User: The target is the S4 domain-containing protein YaaA.

Target sequence: MIIIKYFTIVGDCITLGQFLKEESIVSSGGQAKFYLQDNPVTLNGALENRRGKKIRVGDHLLVDGQEYEFRRED

Starting antibody Fv, numbered sequentially along each chain: VH: EVQLLESGGGLEQPGGSLRLSCVVSGFTFSKYMMNWVRQAPGKGLEWVAIIYPFGKRTYHADSVKGRFTISRDDSKNTLFLQMNNLRAEDTAVYYCTTYDPELRGGPLAFWGQGTLVTVSS VL: DIVMTQSPLSLPVSPGEPASISCRSTQSLSTSYGSRLDWYLQKPGQSPQLLIYLASNRASGVPDRFSGSGSGTYFTLKISRVEAEDFGVYYCVQNLGFLPTFGQGTKLEIK

This is the structural model for those sequences.
């Protein structure tokens, strides 16, 4: 059985850096930059290393082997 | 413009080895997760292995774990599958394939033409 | 593992007739943005080509006679009027995670 963590986006999107902070993977934007340099994150199958990248509802993110789905707060 | 070209297939005996290659063009290869998928003659598709950007993580299907190793050389835009201790059931066309990240969900949208591996005595 | 089961496994049809293929999964493929179910066509001697992604979205260049529907654990691919170039084997594929599993295939063949 595949286990996917769900993350609820407040508003239209969340940046990758903000996501990493909200998930307590990093503690600051500076740490997000370092983290992304050393830890490949993929968005919809390809590497994403820009902390300002906007993640939208329906995107499929992979962080250190953990898969995330993004859903809207309604 | 995207091209994936597999090579290295051939005839081998049980217990033998082969190394498959897939040369990629049309996108920044080093950024993509890459897969091998195989299809035995007259049969369906079976996922074989995946490799993450920079080779940080790999996963293999249980049927090939310990015998096959996926790898990549980003400087040559080339994906590899090292196949050891071959068995008759490994006979298949082997495809390299990857995602189109512009499509939500990241479906496997790009496929090579395949290379045939035949394992028989 | 998520098991994908297609029906029928063989579907004889005459050109000009409609066709319908179903696919079931052992686990829900629903997300808050559609279902992680893709459809492929493999024509004789060719590699698989993507037809439908997220259950209902046609890939680029796919004719509008192809449509996908369904959610949860049950999905359908329909061809409104089969053309000569549509014959081959159709696969449904889950991509709920990045490690896909494939249905066993449905062979669409001339009646």
């Amino acid at each position: 059985m595949i286990i996917i963590k769900y993350f609820t986006i407040v508003g239209d999107c969340i940046t990758l850096g903000q996501f990493l902070k909200e998930e307590s993977i990093v503690s600051s934007g500076g740490q997000a930059k370092f983290y992304l340099q050393d830890n490949p994150v993929t968005l919809n199958g390809a590497l994403e290393n820009r902390r300002g990248k906007k993640i939208r509802v329906g995107d499929h993110l992979l962080v250190d082997g953990q898969e995330y789905e993004f859903r809207r707060e309604d | 413009e995207v091209q994936l070209l597999e090579s290295g297939g051939g005839l081998e005996q049980p217990g033998g080895s082969l190394r498959l290659s897939c040369v990629v063009s049309g996108f920044t290869f080093s950024k993509y997760m890459m897969n091998w998928v195989r299809q035995a003659p007259g049969k369906g598709l079976e996922w074989v292995a995946i490799i993450y950007p920079f080779g940080k993580r790999t996963y293999h299907a249980d049927s090939v774990k310990g015998r096959f190793t996926i790898s990549r050389d980003d400087s040559k835009n080339t994906l590899f599958l090292q196949m050891n201790n071959l068995r008759a059931e490994d006979t298949a066309v082997y495809y390299c394939t990857t995602y189109d990240p512009e499509l939500r969900g990241g479906p496997l949208a790009f496929w090579g033409q395949g290379t045939l591996v035949t394992v028989s005595s | 593992d998520i098991v994908m089961t297609q029906s029928p496994l063989s579907l004889p049809v005459s050109p000009g007739e409609p066709a319908s293929i179903s696919c079931r999964s052992t686990q829900s493929l629903s997300t808050s943005y559609g279902s992680r179910l893709d459809w492929y066509l493999q024509k004789p001697g060719q590699s698989p080509q993507l037809l439908i992604y997220l259950a209902s979205n046609r890939a680029s260049g796919v004719p509008d006679r192809f449509s996908g529907s369904g959610s949860g654990t049950y999905f359908t691919l329909k061809i409104s009027r089969v053309e000569a170039e549509d014959f081959g084997v159709y696969y449904c594929v889950q991509n709920l995670g990045f490690l896909p599993t494939f249905g066993q295939g449905t062979k669409l063949e001339i009646k």

Model: All structures here are modelled, so every effect on binding is a prediction rather than a measurement.

User: What does VH K31L/G106L with VL F98I do? VH K31 packs on target L47 and shares a backbone hydrogen bond with it, VH G106 grazes target N44, and VL F98 contacts target N44, G45, H60, L62 and E67.

Model: Predicted affinity is higher, making this the current lead. The pose shifts: VH L31 keeps the L47 contacts, VH L106 packs on N44 and H60, and VL I98 lies against target I2, I4, H60 and E67. Leucine plausibly fills space that glycine left empty, though the changes cannot be credited separately.

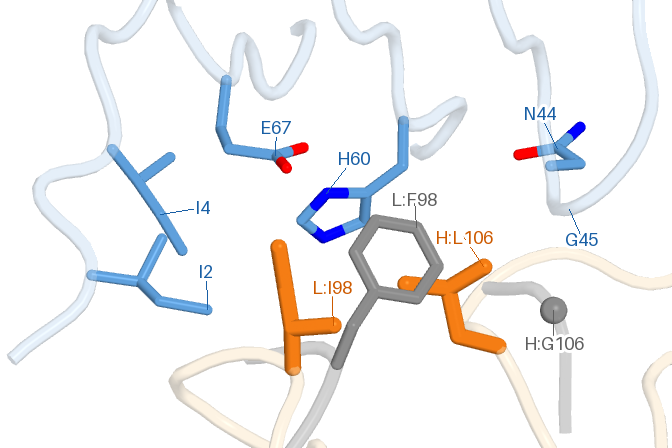
VL F98I and VH G106L near target I2, I4, N44 and H60, with the old binder laid onto the new pose, old side chains gray, new ones orange and target residues blue. Throughout, dashed lines are the polar contacts of just the one model drawn; the text goes by what most predictions agree on, which may be fewer bonds.

User: Next is VH Y59I/L103P/R104V. In CDR-H2, Y59 packs on target I2. In CDR-H3, L103 skims target N44, while R104 contacts target R56, G58 and the V57 backbone.

Model: Computed binding goes down sharply. No reliable pose emerges, so the cause is unclear.

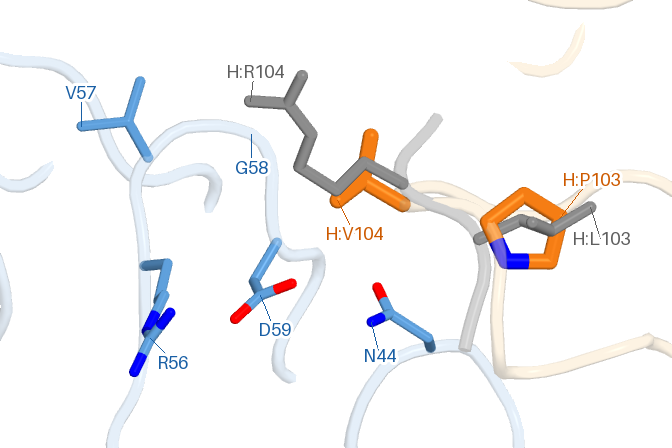
VH R104V/L103P near target N44, R56, V57 and G58.

User: And VH L31E/E102D with VL Y33D? VH L31 holds target L47, VH E102 brushes target R56, and VL Y33 covers target V57, G58, E69 and R71, hydrogen-bonding to E69.

Model: This is expected to reduce affinity greatly, and the placement is uncertain. Putting a charge against nonpolar L47 may contribute.

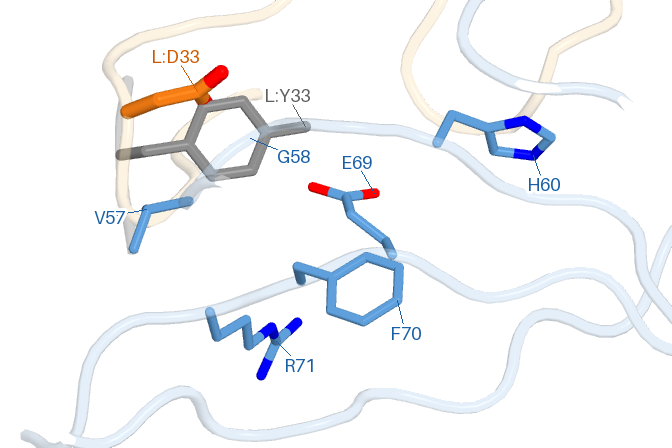
VL Y33D near target V57, G58, E69 and R71.

User: What about VH D100Y with VL G97F/L99Y? VH D100 hardly reaches target N44. In CDR-L3, G97 grazes target I2 and I4, and L99 packs on that I2.

Model: The modelled interface deteriorates badly, with no dependable pose. The added aromatic rings may be too bulky here.

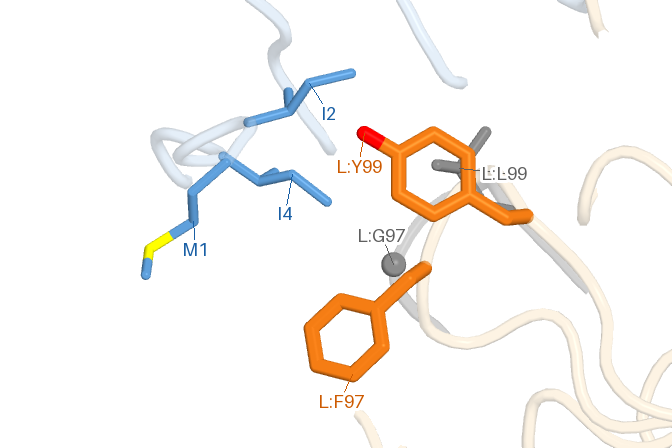
VL L99Y/G97F beside target M1, I2 and I4.

User: How does VH L106S with VL S32R/L99M fare? VH L106 rests on target N44 and H60, VL S32 on target R71, and VL L99 on target I2.

Model: Predicted affinity is much lower, and the model cannot settle on a complex. Serine offers less packing surface than leucine, and arginine could be repelled by R71.

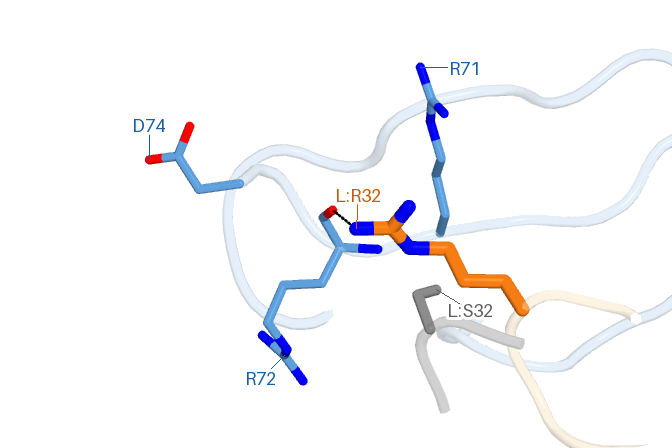
VL S32R near target R71, R72 and D74.

User: Consider VH L31K/Y52F/R57Y with VL Y33D. VH L31 contacts target L47, VH Y52 target L62 and E67, and VH R57 target L62 and G65. VL Y33 spans target V57, G58, E69 and R71.

Model: The set is predicted to be very damaging. Without a trustworthy pose, contacts cannot explain why.

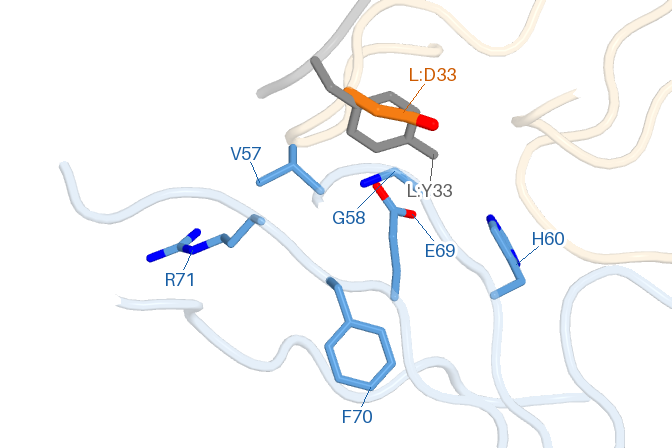
VL Y33D beside target V57, G58, E69 and R71.

User: What happens with VH Y32W and VL S32D/Y33S? VH Y32 packs on target A46, VL S32 on target R71, and VL Y33 on the patch around target G58 and E69.

Model: Computed binding drops steeply, leaving the pose unresolved. Tryptophan might crowd A46, but that is conjecture.

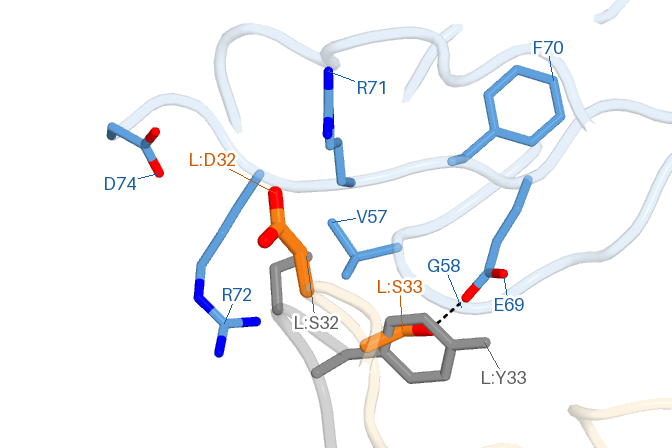
VL Y33S/S32D near target G58, E69, R71 and R72.

User: And VH L106M with VL T31A/S32T? VH L106 packs on target N44 and H60, and both VL residues touch target R71.

Model: Mild as the changes look, predicted affinity is far lower. No credible pose is available to show why.

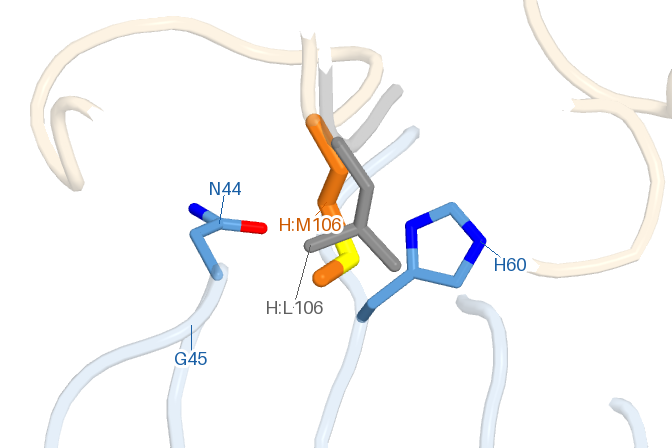
VH L106M near target N44, G45 and H60.

User: Next is VH Y52F with VL Y33D/G34V. VH Y52 packs on target L62 and hydrogen-bonds to target E67. VL Y33 contacts target V57, G58, E69 and R71, while VL G34 has no stable contact.

Model: The modelled interface improves greatly, and this becomes the current lead. VH F52 keeps L62, VL D33 forms a salt bridge with target R72, and VL V34 packs on G58. The backbones of VH L103 and G105 gain hydrogen bonds to target N44, and G105 also bonds to the G58 backbone. VH Y52F and VL Y33D both appeared in losing variants, so context seems to matter: valine may replace packing that the VL tyrosine supplied.

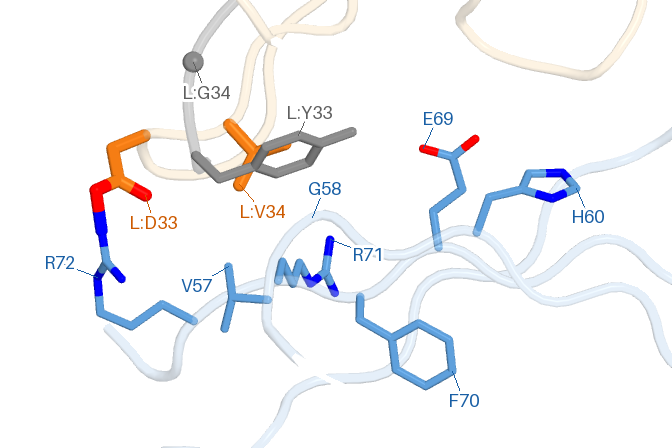
VL Y33D/G34V near target G58, E69, R71 and R72.

User: What of VH L31V/M33I/E102Q/G105D? VH L31 holds target L47, and VH M33 packs on target G45 and L62, with a backbone bond to G45. VH E102 skims target R56, and VH G105 bonds to target N44 and G58.

Model: These changes are expected to reduce affinity severely, and no convincing pose results. Aspartate may not fit where glycine brings the backbone so close to the target.

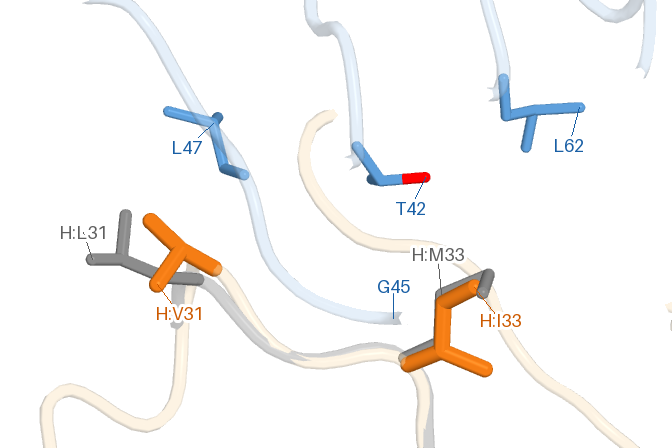
VH M33I/L31V, laid onto the earlier design's pose, near target T42, G45, L47 and L62.

User: How about VH F52Y/R57Y/P101G/L106I? VH F52 packs on target L62, VH R57 contacts target G65 and the D64 backbone, VH P101 touches target A46, and VH L106 target N44 and H60.

Model: Computed binding goes down a long way. VH Y52 retains L62 and VH Y57 hydrogen-bonds to D64, but VH G101 and I106 make no lasting contact, and VH L103 loses its N44 bond. A loosened CDR-H3 is the likely cost.

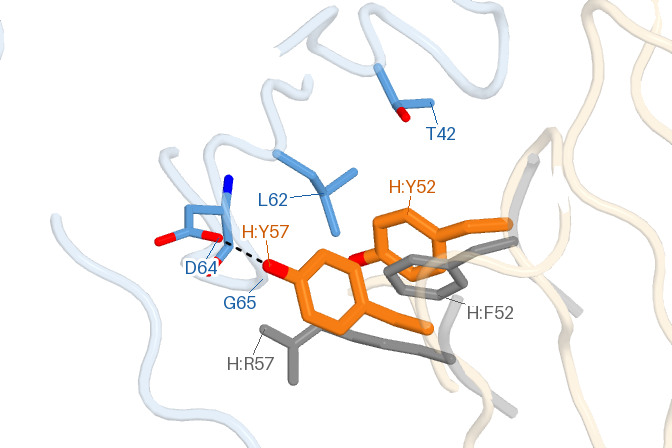
VH R57Y/F52Y near target T42, L62, D64 and G65.

User: And VH R57Y/R104P/P107H with VL A55G? VH R57 contacts target D64 and G65. VH R104 bonds to the target V57 backbone and lies against the like-charged target R56. Neither VH P107 nor VL A55 steadily touches the target.

Model: This is predicted to be advantageous and becomes the current lead. VH Y57 packs on D64 and G65 and hydrogen-bonds to D64, while VH P104 packs on target G58. VH H107 and VL G55 make no stable contact. Proline may relieve repulsion and stiffen the loop, although no change is isolated.

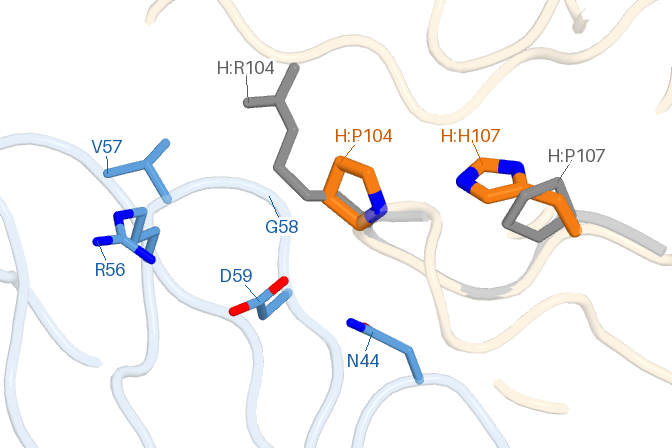
VH R104P/P107H near target N44, R56, V57 and G58.

User: What does VH Y99K with VL S32Q/L96F/I98V do? VH Y99 packs on target G45, VL S32 bonds to the target R72 backbone, VL L96 grazes target I4, Y6 and E69, and VL I98 holds target E67.

Model: Predicted affinity is substantially lower. VH K99 reaches target N44, VL Q32 adds packing on target R71 and R72, VL F96 meets I4, and VL V98 keeps E67. However, VH P101 leaves target A46, VH L103 loses its N44 bond, and VH Y57 its D64 bond. Lysine may be disturbing CDR-H3.

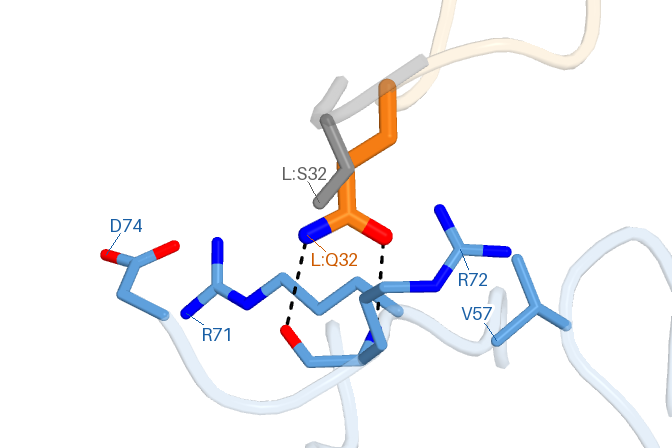
VL S32Q near target R71, R72 and D74.

User: And VH Y99N/P104R with VL D33Q/L96Y? VH Y99 and P104 pack on target G45 and G58 respectively, VL D33 pairs with target R72, and VL L96 brushes target I4, Y6 and E69.

Model: The modelled interface deteriorates. VH N99 keeps G45, VH R104 bonds to the target V57 backbone, and VL Y96 packs on I4. VL Q33 hydrogen-bonds to target D74 and the R72 backbone but cannot form the salt bridge. That loss, along with the VH Y57 bond to target D64, may outweigh the gains.

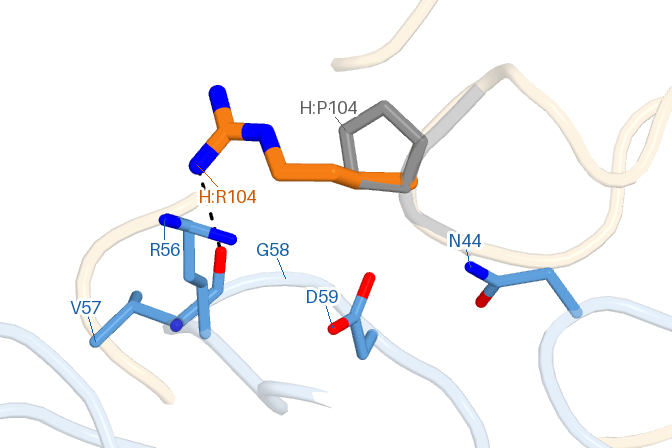
VH P104R near target R56, V57, G58 and D59.

User: What about VH P101I/L103H/L106S with VL R36K? These VH residues all contact target N44, with P101 also on target A46 and L106 on target H60. VL R36 bonds to the target G58 backbone and forms a salt bridge with target E69.

Model: Computed binding falls heavily, with no reliable pose. Altering so much around N44 probably hurts, and lysine may not reproduce arginine's bonding.

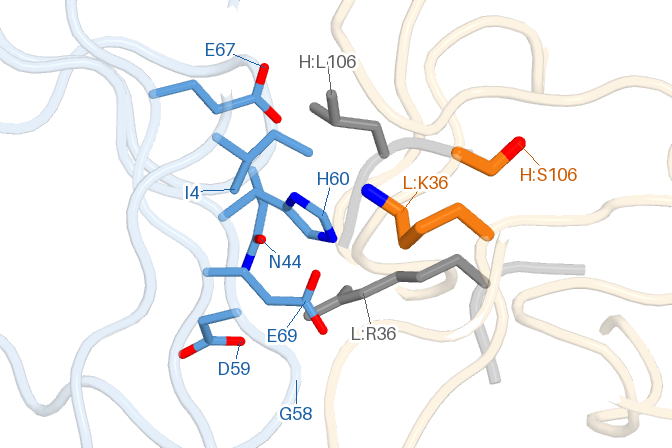
VL R36K and VH L106S near target N44, G58, H60 and E69.

User: Which design is best overall, and what does this target want?

Model: The best carries VH K31L/Y52F/R57Y/R104P/G106L/P107H and VL Y33D/G34V/A55G/F98I. Its modelled interface is confident, and its predicted affinity is far higher than at the start.

Final sequence: VH: EVQLLESGGGLEQPGGSLRLSCVVSGFTFSLYMMNWVRQAPGKGLEWVAIIFPFGKYTYHADSVKGRFTISRDDSKNTLFLQMNNLRAEDTAVYYCTTYDPELPGLHLAFWGQGTLVTVSS VL: DIVMTQSPLSLPVSPGEPASISCRSTQSLSTSDVSRLDWYLQKPGQSPQLLIYLGSNRASGVPDRFSGSGSGTYFTLKISRVEAEDFGVYYCVQNLGILPTFGQGTKLEIK

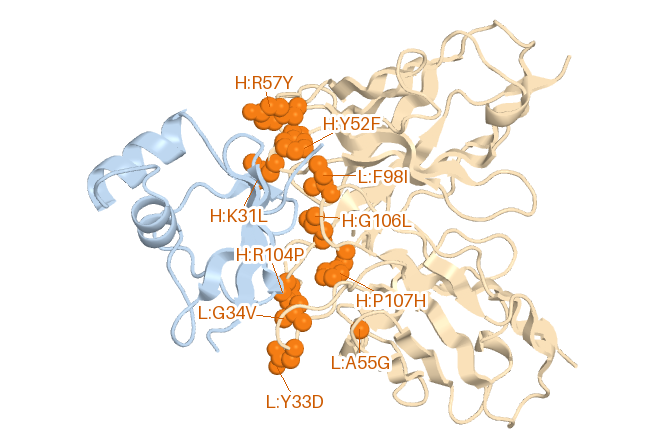
The whole final complex, with the target pale blue, the binder pale orange and side chains that differ from the start as orange spheres.

The predictions favor nonpolar packing from VH L31, M33, F52, P53 and F54 across target T42, G45, L47 and L62. In CDR-H3, they favor VH Y99 on target G45, VH P101 and L106 around target N44, and compact VH P104 and G105 against target G58, with backbone hydrogen bonds anchoring the loop.

Polar partners complete the site: VH K56 and Y57 for target D64, VL R36 for target E69, and VL D33 for target R72, accompanied by VL V34 on target G58. VL I98 holds target E67 through packing and a backbone bond.

Because changes always come in groups, the cautions are tentative. The predictions disfavor replacing VH L106 or Y99, adding aromatic bulk to CDR-L3, placing positive charge beside target R56 or R71, and removing the VL Y33 ring without supplying nearby packing.